# Nanobody design against a Marinomonas alpha-beta barrel protein

The target was a stress responsive alpha-beta barrel domain-containing protein from Marinomonas mediterranea, possibly a single domain of it. The site spanned a helical surface, the neighbouring strands and nearby loops.

Target sequence: MLQHYVVLKYQPETPESHINEFIARMRTLEKEIEHVKYLEIGRDELKEGRSWDLILIMKFESLDSLRAYQEHPKHQDIMRFNGVYVDNIAAIDYTI

Starting nanobody (VHH, 119 residues): QVKLQESGGGLVQPGESLTLSCAVSVRDLDLGFMGWYRQAPGKQREMVASISSDGYTFYLDSVKGRFTVSRDNTKNTVKLQMNSLKPEDTAIYYCNAVYITDSYLERYWGQGTQVTVSS

Co-folded model of the target and the binder:
């Protein structure tokens, strides 16, 4: 299994409705893309200077499955929607 | 190195129009978004308009129907057509360009251009 972690930082003044819509679209995506074996979404609660805003925790069977997910048109649509307000992204990937 | 050069700001009367333009010097970056932010004295900077590489647009509610963002992907330029200008549109306008991947993002900013709408 490939572990895929993405953390997001949003711009100041990002509407809560935008973030909630992103989360909803990601939950729909989990149901529609067979390669997604696990999806956890976390919102930061501490809101400190070091804090980011949202984490995606995902599992895929392989690197090829992750690439198929990333290139999927539905995933690309969600990334275009979300990207307008994203300030920073970081990721970690490793095999279990 | 990404550089942004803005033009088109100035002083106008209410109801008049301005066109802001920004040239983005980039070599090997696929710019996912280009757009405009503004900041008035004593206020937070806010997104005014943004346009994706495939033409999807975002607008601040108070400028919808008055402002139009467009981009030329061959020249890496972004323009903001500002019509029916109001005194509350007075601000420094900043060009913004975004390089984004699924795991990396960097925002680039211009120096800003002043737009003043007389009251």
């Amino acid at each position: 299994m490939l572990q895929h972690y993405v953390v997001l930082k949003y711009q100041p003044e990002t509407p809560e409705s935008h973030i909630n819509e992103f989360i909803a679209r990601m939950r729909t995506l989990e149901k529609e893309i067979e390669h997604v074996k696990y999806l956890e979404i976390g919102r930061d609660e501490l809101k400190e200077g070091r804090s980011w805003d949202l984490i995606l925790i995902m599992k895929f069977e392989s690197l090829d499955s992750l690439r198929a997910y990333q290139e999927h048109p539905k995933h690309q649509d969600i990334m275009r929607f979300n990207g307008v307000y994203v300030d920073n992204i970081a990721a970690i990937d490793y095999t279990i | 190195q990404v550089k942004l050069q803005e033009s088109g700001g100035g002083l106008v009367q209410p109801g008049e129009s301005l066109t802001l333009s920004c040239a983005v010097s980039v070599r090997d970056l696929d710019l996912g978004f280009m757009g405009w932010y503004r900041q008035a004295p004593g206020k937070q900077r806010e997104m005014v308009a943004s346009i994706s590489s495939d033409g999807y647009t975002f607008y601040l509610d108070s400028v919808k129907g008055r402002f139009t963002v467009s981009r030329d992907n061959t020249k890496n330029t972004v323009k903001l057509q500002m019509n029916s200008l109001k005194p509350e549109d007075t601000a420094i306008y900043y060009c913004n360009a975004v390089y984004i991947t699924d795991s990396y993002l960097e925002r680039y900013w211009g120096q800003g251009t002043q737009v003043t709408v007389s009251s």

Residues are numbered sequentially along each chain, not by an antibody scheme. All structures and effects on binding were computed, so they are plausible estimates rather than measurements. Each step applied mutations to the template, meaning the best design up to that point.

## Step 1: I100→T + S103→V

The I100→T + S103→V variant was predicted to keep about the template's affinity and was not adopted. In CDR3, I100 had rested against target I89, whereas the smaller, polar threonine found no lasting partner. Binder position 103 only grazed the target strands with either side chain.

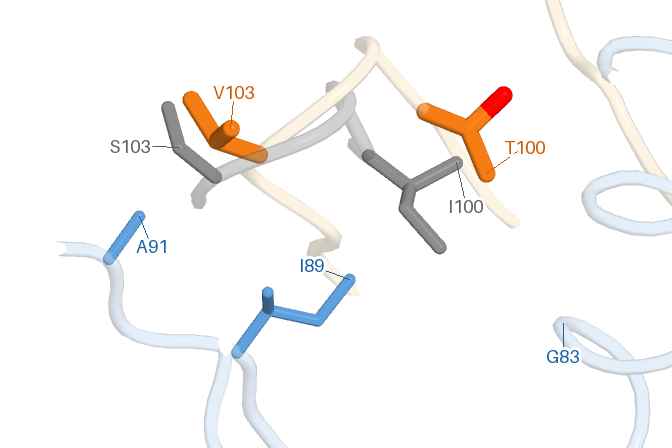
I100→T + S103→V near target G83, I89 and A91, with old side chains gray, new ones orange and target residues blue. Only one of the repeated predictions is pictured each time, with dashes for its possible hydrogen bonds; the description keeps to bonds found in a majority of the models.

## Step 2: D54→Y + F58→L + D102→G

The set D54→Y + F58→L + D102→G underperformed the template in the predictions. Binder D54 had formed a salt bridge with target R80, F58 had covered target V84, and D102 had hydrogen-bonded to target Q70. The variant could not be placed reliably. Removing the acidic groups may have hurt, but no mutation was isolated.

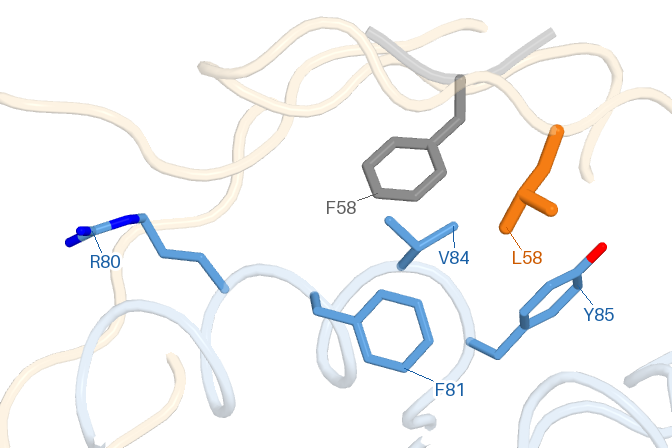
F58→L beside target R80, F81, V84 and Y85.

## Step 3: F33→V

With F33→V, the complex was predicted to be far more stable, and this variant became the template. In CDR1, phenylalanine had contacted target R80, G83 and V84; valine kept G83 and V84, and the binder shifted. Binder S50 now met target V84 and hydrogen-bonded to its backbone, while framework M47 moved from target Y85 to Q11. Binder Y37 and L105 lost some packing. The smaller side chain probably let the binder settle better around target V84.

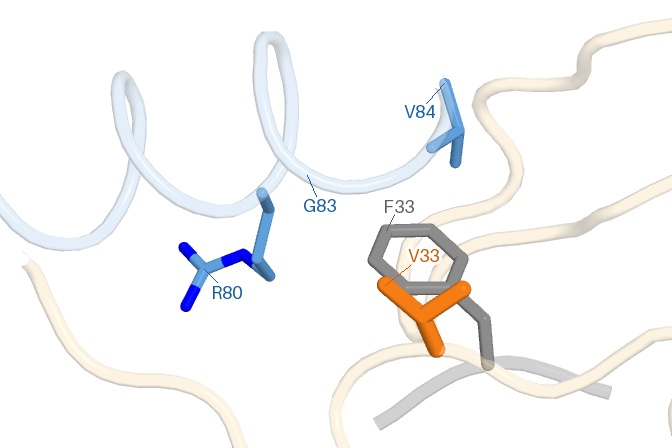
F33→V with target R80, G83 and V84.

## Step 4: S52→D

The S52→D variant was predicted to lose affinity. Both side chains at this CDR2 position lay against target R80, but aspartate gained no salt bridge. Binder D54 stopped packing against that arginine and S50 lost its backbone hydrogen bond, although V33 and Y37 gained contacts. Another acid so near D54 may have unsettled the loop.

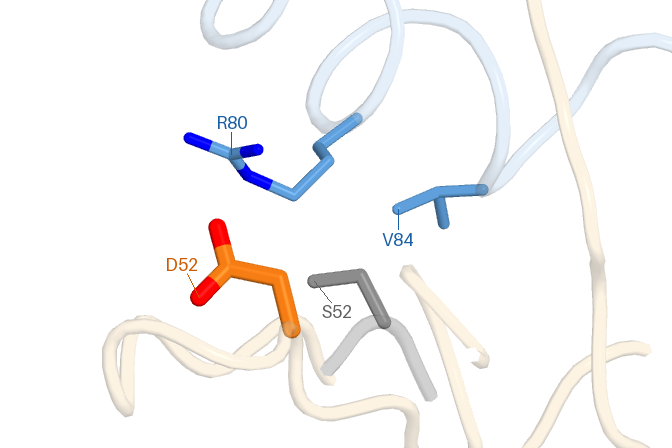
S52→D next to target R80 and V84.

## Step 5: V33→Q + I100→F

The pair V33→Q + I100→F was computed to fall far behind the template. Binder V33 had sat against target G83 and V84, and I100 against target V86 and I89. No dependable arrangement emerged for the variant. A polar amide or a bulky ring could each fit these nonpolar spots poorly.

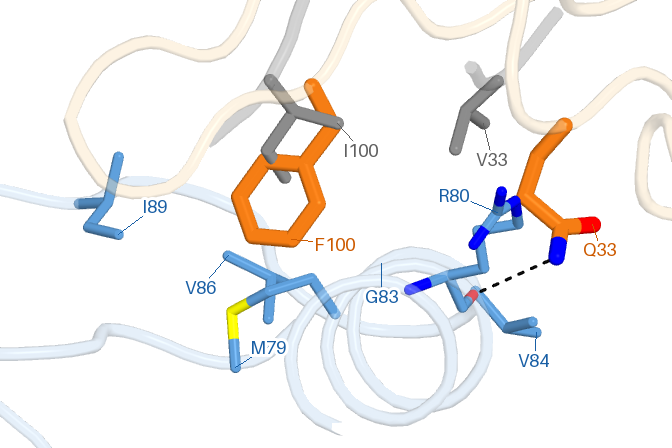
V33→Q + I100→F among target G83, V84, V86 and I89.

## Step 6: Y56→F

Once the binder acquired Y56→F, the modelled complex was less stable. The CDR2 tyrosine had touched target F81 and V84, while phenylalanine reached only F81. The hydroxyl may have helped position this ring, but the contacts did not establish a cause.

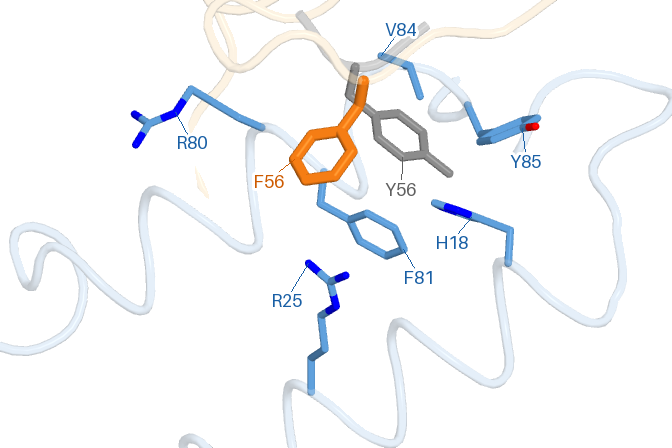
Y56→F near target R25, R80, F81 and V84.

## Step 7: F58→A + L105→I

The F58→A + L105→I variant showed a large predicted gain in affinity and became the template. Binder A58 still met target V84 and Y85 without the ring, and M47 now reached Y85 too, though Y56 left V84. In CDR3, I105 kept leucine's contact with target I89 and added N88. Less crowding, a better fit along the strand, or both could account for the gain.

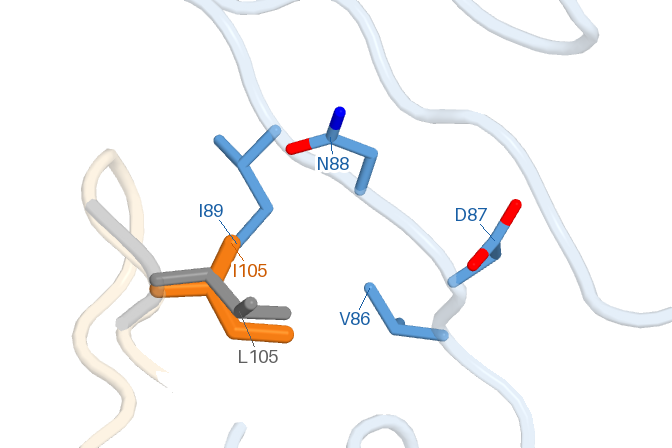
L105→I alongside target V86, D87, N88 and I89.

## Step 8: Y99→H + S103→G + R107→H

The CDR3 set Y99→H + S103→G + R107→H was predicted to outperform the template and replaced it. Binder position 99 had no persistent target contact before or after, and 103 remained marginal. H107 kept arginine's hydrogen bond to the backbone of target D87, but not that to V86. Binder I100 took over from D102 against target M79, and I105 reached target V86. Glycine's flexibility may have let the loop repack, although the mutations were not separated.

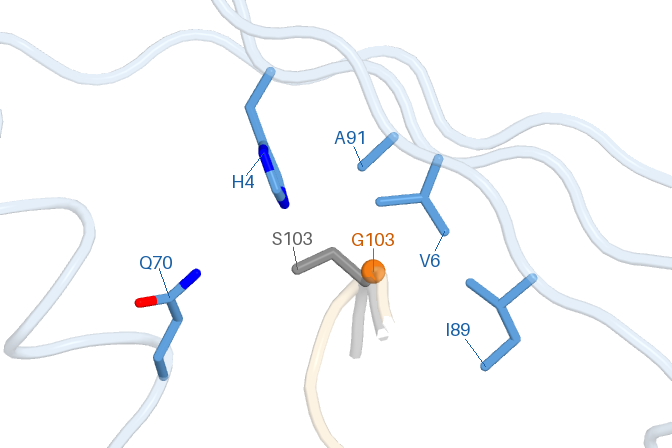
S103→G near target H4, V6, Q70, I89 and A91.

## Step 9: S50→Q + Y56→I

With S50→Q + Y56→I, the complex was expected to be about as stable as before, so the template stayed. Binder Q50 touched target V84 without serine's backbone hydrogen bond. By now, Y56 hydrogen-bonded to target R25 and D77 and lay against D77, R80 and F81; isoleucine contacted just F81 and V84. Nonpolar packing may have offset the lost polar bonds.

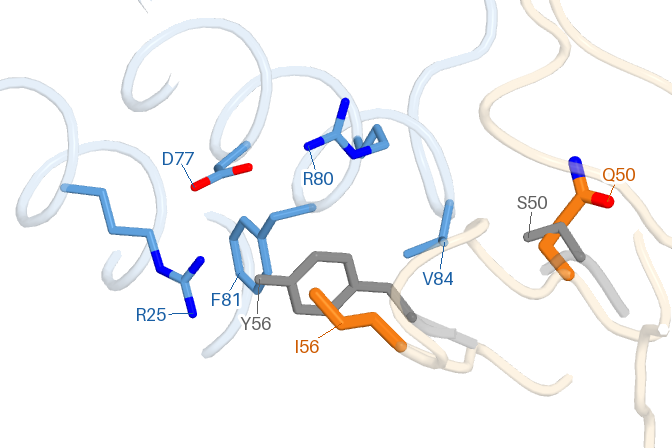
S50→Q + Y56→I with target R25, D77, R80, F81 and V84.

## Step 10: T57→G + A58→I + Y104→V

The T57→G + A58→I + Y104→V variant suffered a large predicted loss of affinity. Binder I58 still contacted target V84 and Y85, G57 lost a faint touch on V84, and position 104 still skimmed target I89. Binder M47, S50 and D54 lost interactions, while Y56 regained target V84. Renewed bulk at 58 or a looser backbone at 57 may have displaced CDR2.

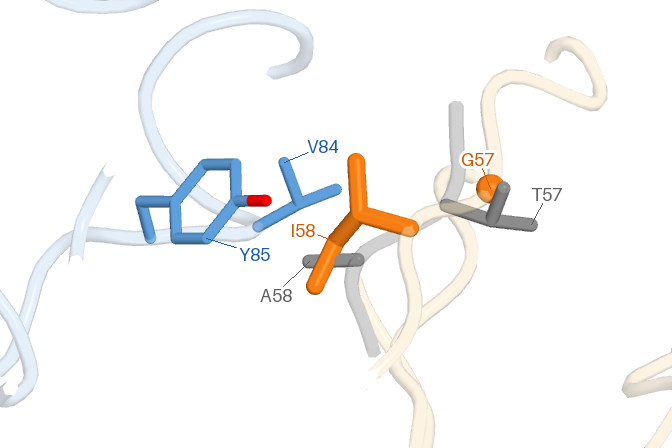
T57→G + A58→I beside target V84 and Y85.

## Step 11: A58→E + T101→Y + Y104→L

The set A58→E + T101→Y + Y104→L fared far worse than the template in the modelling and gave no trustworthy pose. Binder T101 and Y104 had been peripheral, whereas A58 had sat directly against target V84 and Y85. A long, charged side chain on that hydrophobic patch was a plausible but unproven cause.

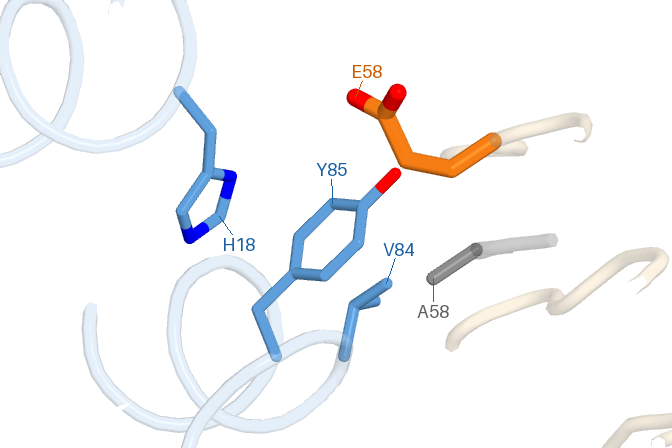
A58→E near target H18, V84 and Y85.

## Step 12: S50→D

With S50→D, the complex was predicted to be less stable. Aspartate stayed against target V84 but lost the backbone hydrogen bond. Binder I100 left target M79, and framework D61 met target E13. Step 9 had lost the same bond at no net cost, which suggested that the trouble was a negative charge beside a nonpolar residue.

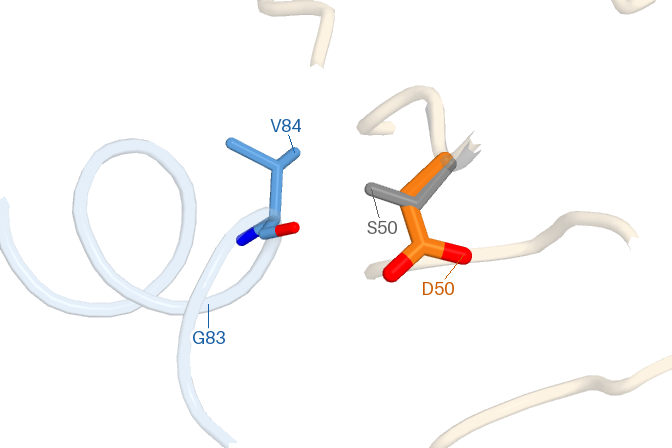
S50→D with target G83 and V84.

## Step 13: D54→M + Y56→S

The D54→M + Y56→S variant was expected to bind far more weakly. Methionine traded the salt bridge to target R80 for packing against D77. Serine lost tyrosine's hydrogen bonds and only brushed target F81 and V84. Binder D30 paired with R80 instead, apparently without making up for CDR2's reduced hold on the helix.

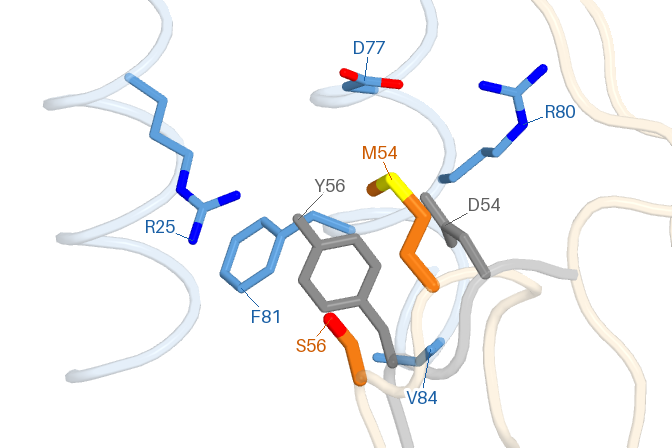
D54→M + Y56→S among target R25, D77, R80 and F81.

## Step 14: I51→G + Y59→W + I100→T

The set I51→G + Y59→W + I100→T was predicted to underperform the template. Binder I100 had packed against target M79 and I89, while threonine scarcely reached I89. CDR2 positions 51 and 59 stayed peripheral. Since I100→T was tolerated in step 1, either its surroundings had changed or another mutation hurt; glycine at 51 might weaken the nanobody's own fold.

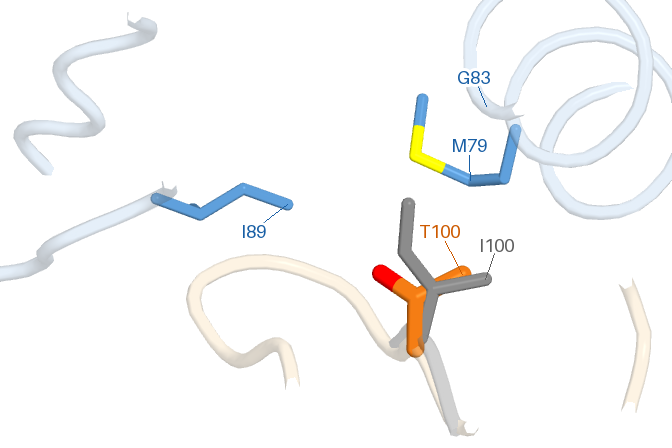
I100→T beside target M79, G83 and I89.

## Step 15: G103→W + I105→E

Given G103→W + I105→E, the computed complex was far less stable, and its geometry was uncertain. Binder G103 had lightly touched the target strands, where tryptophan may not fit. I105 had lain along target V86, N88 and I89, a largely nonpolar surface likely to disfavor glutamate. Either could have been responsible.

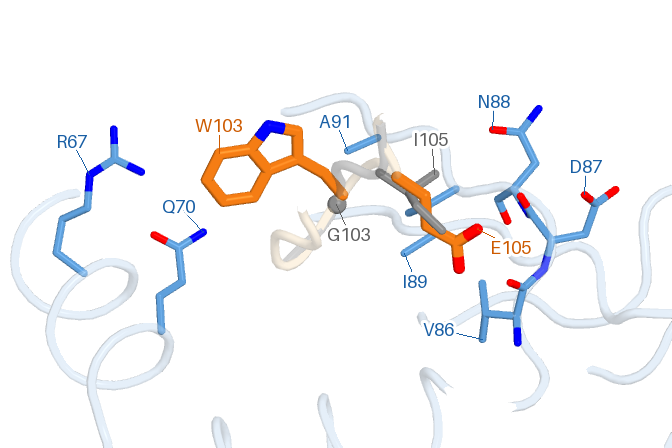
G103→W + I105→E laid onto the template's pose, near target Q70, V86, N88, I89 and A91.

## Step 16: Y56→Q + D102→N + Y104→W

The Y56→Q + D102→N + Y104→W variant dropped sharply in predicted affinity. Binder Q56 retained only target F81. D102 had hydrogen-bonded to target H4 and Q70 and touched H75, whereas asparagine merely rested on Q70. Binder position 104 remained marginal, and I100 and I105 lost some packing. The depleted contacts at 56 and 102 may both have contributed.

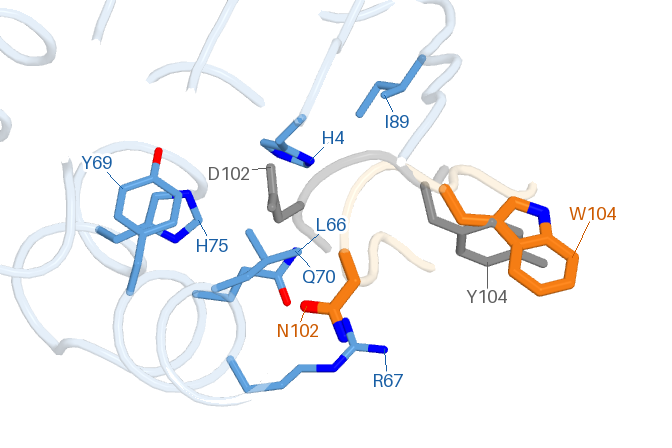
D102→N + Y104→W near target H4, Q70, H75 and I89.

## Step 17: S52→T + T57→V

The pair S52→T + T57→V roughly matched the template in the predictions and was not kept. Binder T52 preserved the contact with target R80, and V57 had no consistent partner. Y56, I100 and H107 gained interactions, while M47, S50 and D54 lost the same ones as in step 10. Those losses alone therefore did not explain that earlier drop.

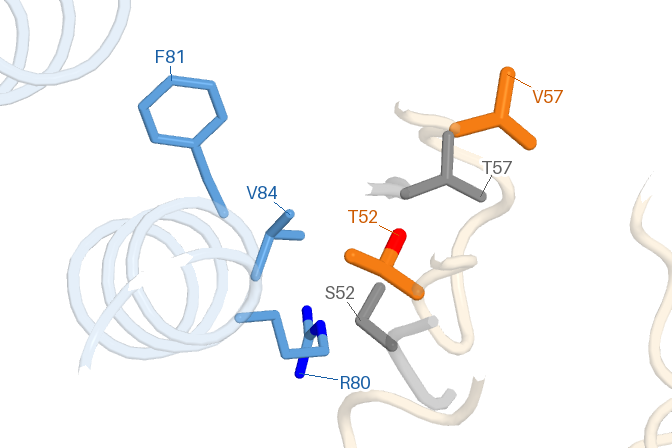
S52→T + T57→V with target R80, F81 and V84.

## Step 18: Y56→W + D102→N + Y104→V

With Y56→W + D102→N + Y104→V, the complex was predicted to be far less stable, and no reliable binding mode emerged. The set replaced binder Y56 and D102, both hydrogen-bonded to the target, along with the peripheral Y104. Sharing D102→N with step 16 hinted that the carboxylate mattered, but that mutation was never tried alone.

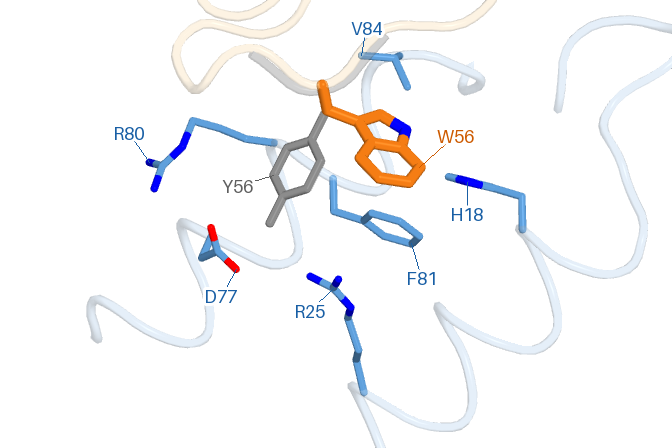
Y56→W superimposed on the template's pose, near target R25, D77, R80 and F81.

## The final design

The best design was the template from step 8, carrying F33→V + F58→A + Y99→H + S103→G + L105→I + R107→H. It was predicted to bind far better than the start, and its interface was modelled with confidence.

Final sequence: QVKLQESGGGLVQPGESLTLSCAVSVRDLDLGVMGWYRQAPGKQREMVASISSDGYTAYLDSVKGRFTVSRDNTKNTVKLQMNSLKPEDTAIYYCNAVHITDGYIEHYWGQGTQVTVSS

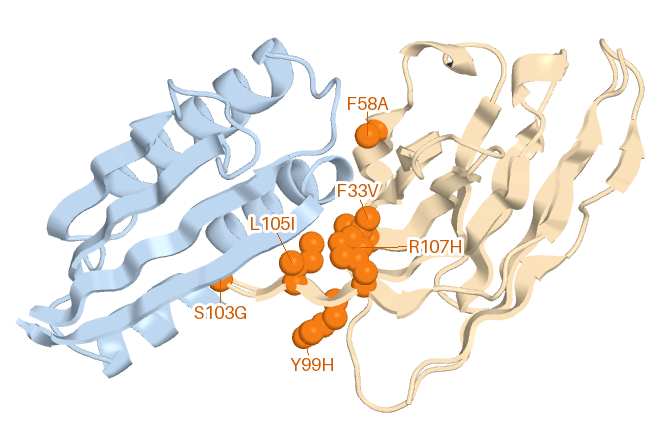
The final complex, with the target pale blue, the binder pale orange and side chains changed from the start as orange spheres.

## What the predictions favor

The interface centred on target V84 and Y85, and the predictions favored compact, uncharged binder residues there: V33, S50 and A58, supported by framework M47. Only F33→V was shown to help on its own. Nearby, framework Y37 hydrogen-bonded to target Q11.

Along the helix, the favored design paired binder D54 with target R80, despite the like charge of target D77. It placed Y56 against target F81, with hydrogen bonds to R25 and D77. Isoleucine at 56 was tolerated alongside S50→Q, so those bonds did not appear essential.

In CDR3, the predictions favored aliphatic I100 and I105 around target I89, D102 facing target H4 and Q70, a small residue at 103, and a hydrogen bond from 107 to the backbone of target D87.

The clearest mutations to avoid were S50→D, S52→D and Y56→F, each unfavorable alone. Combined mutations also argued, less directly, against bulk or charge at binder position 58, glutamine at 33, large rings at 100 or 103, an acid at 105, serine, glutamine or tryptophan at 56, and removal of the acids at 54 and 102.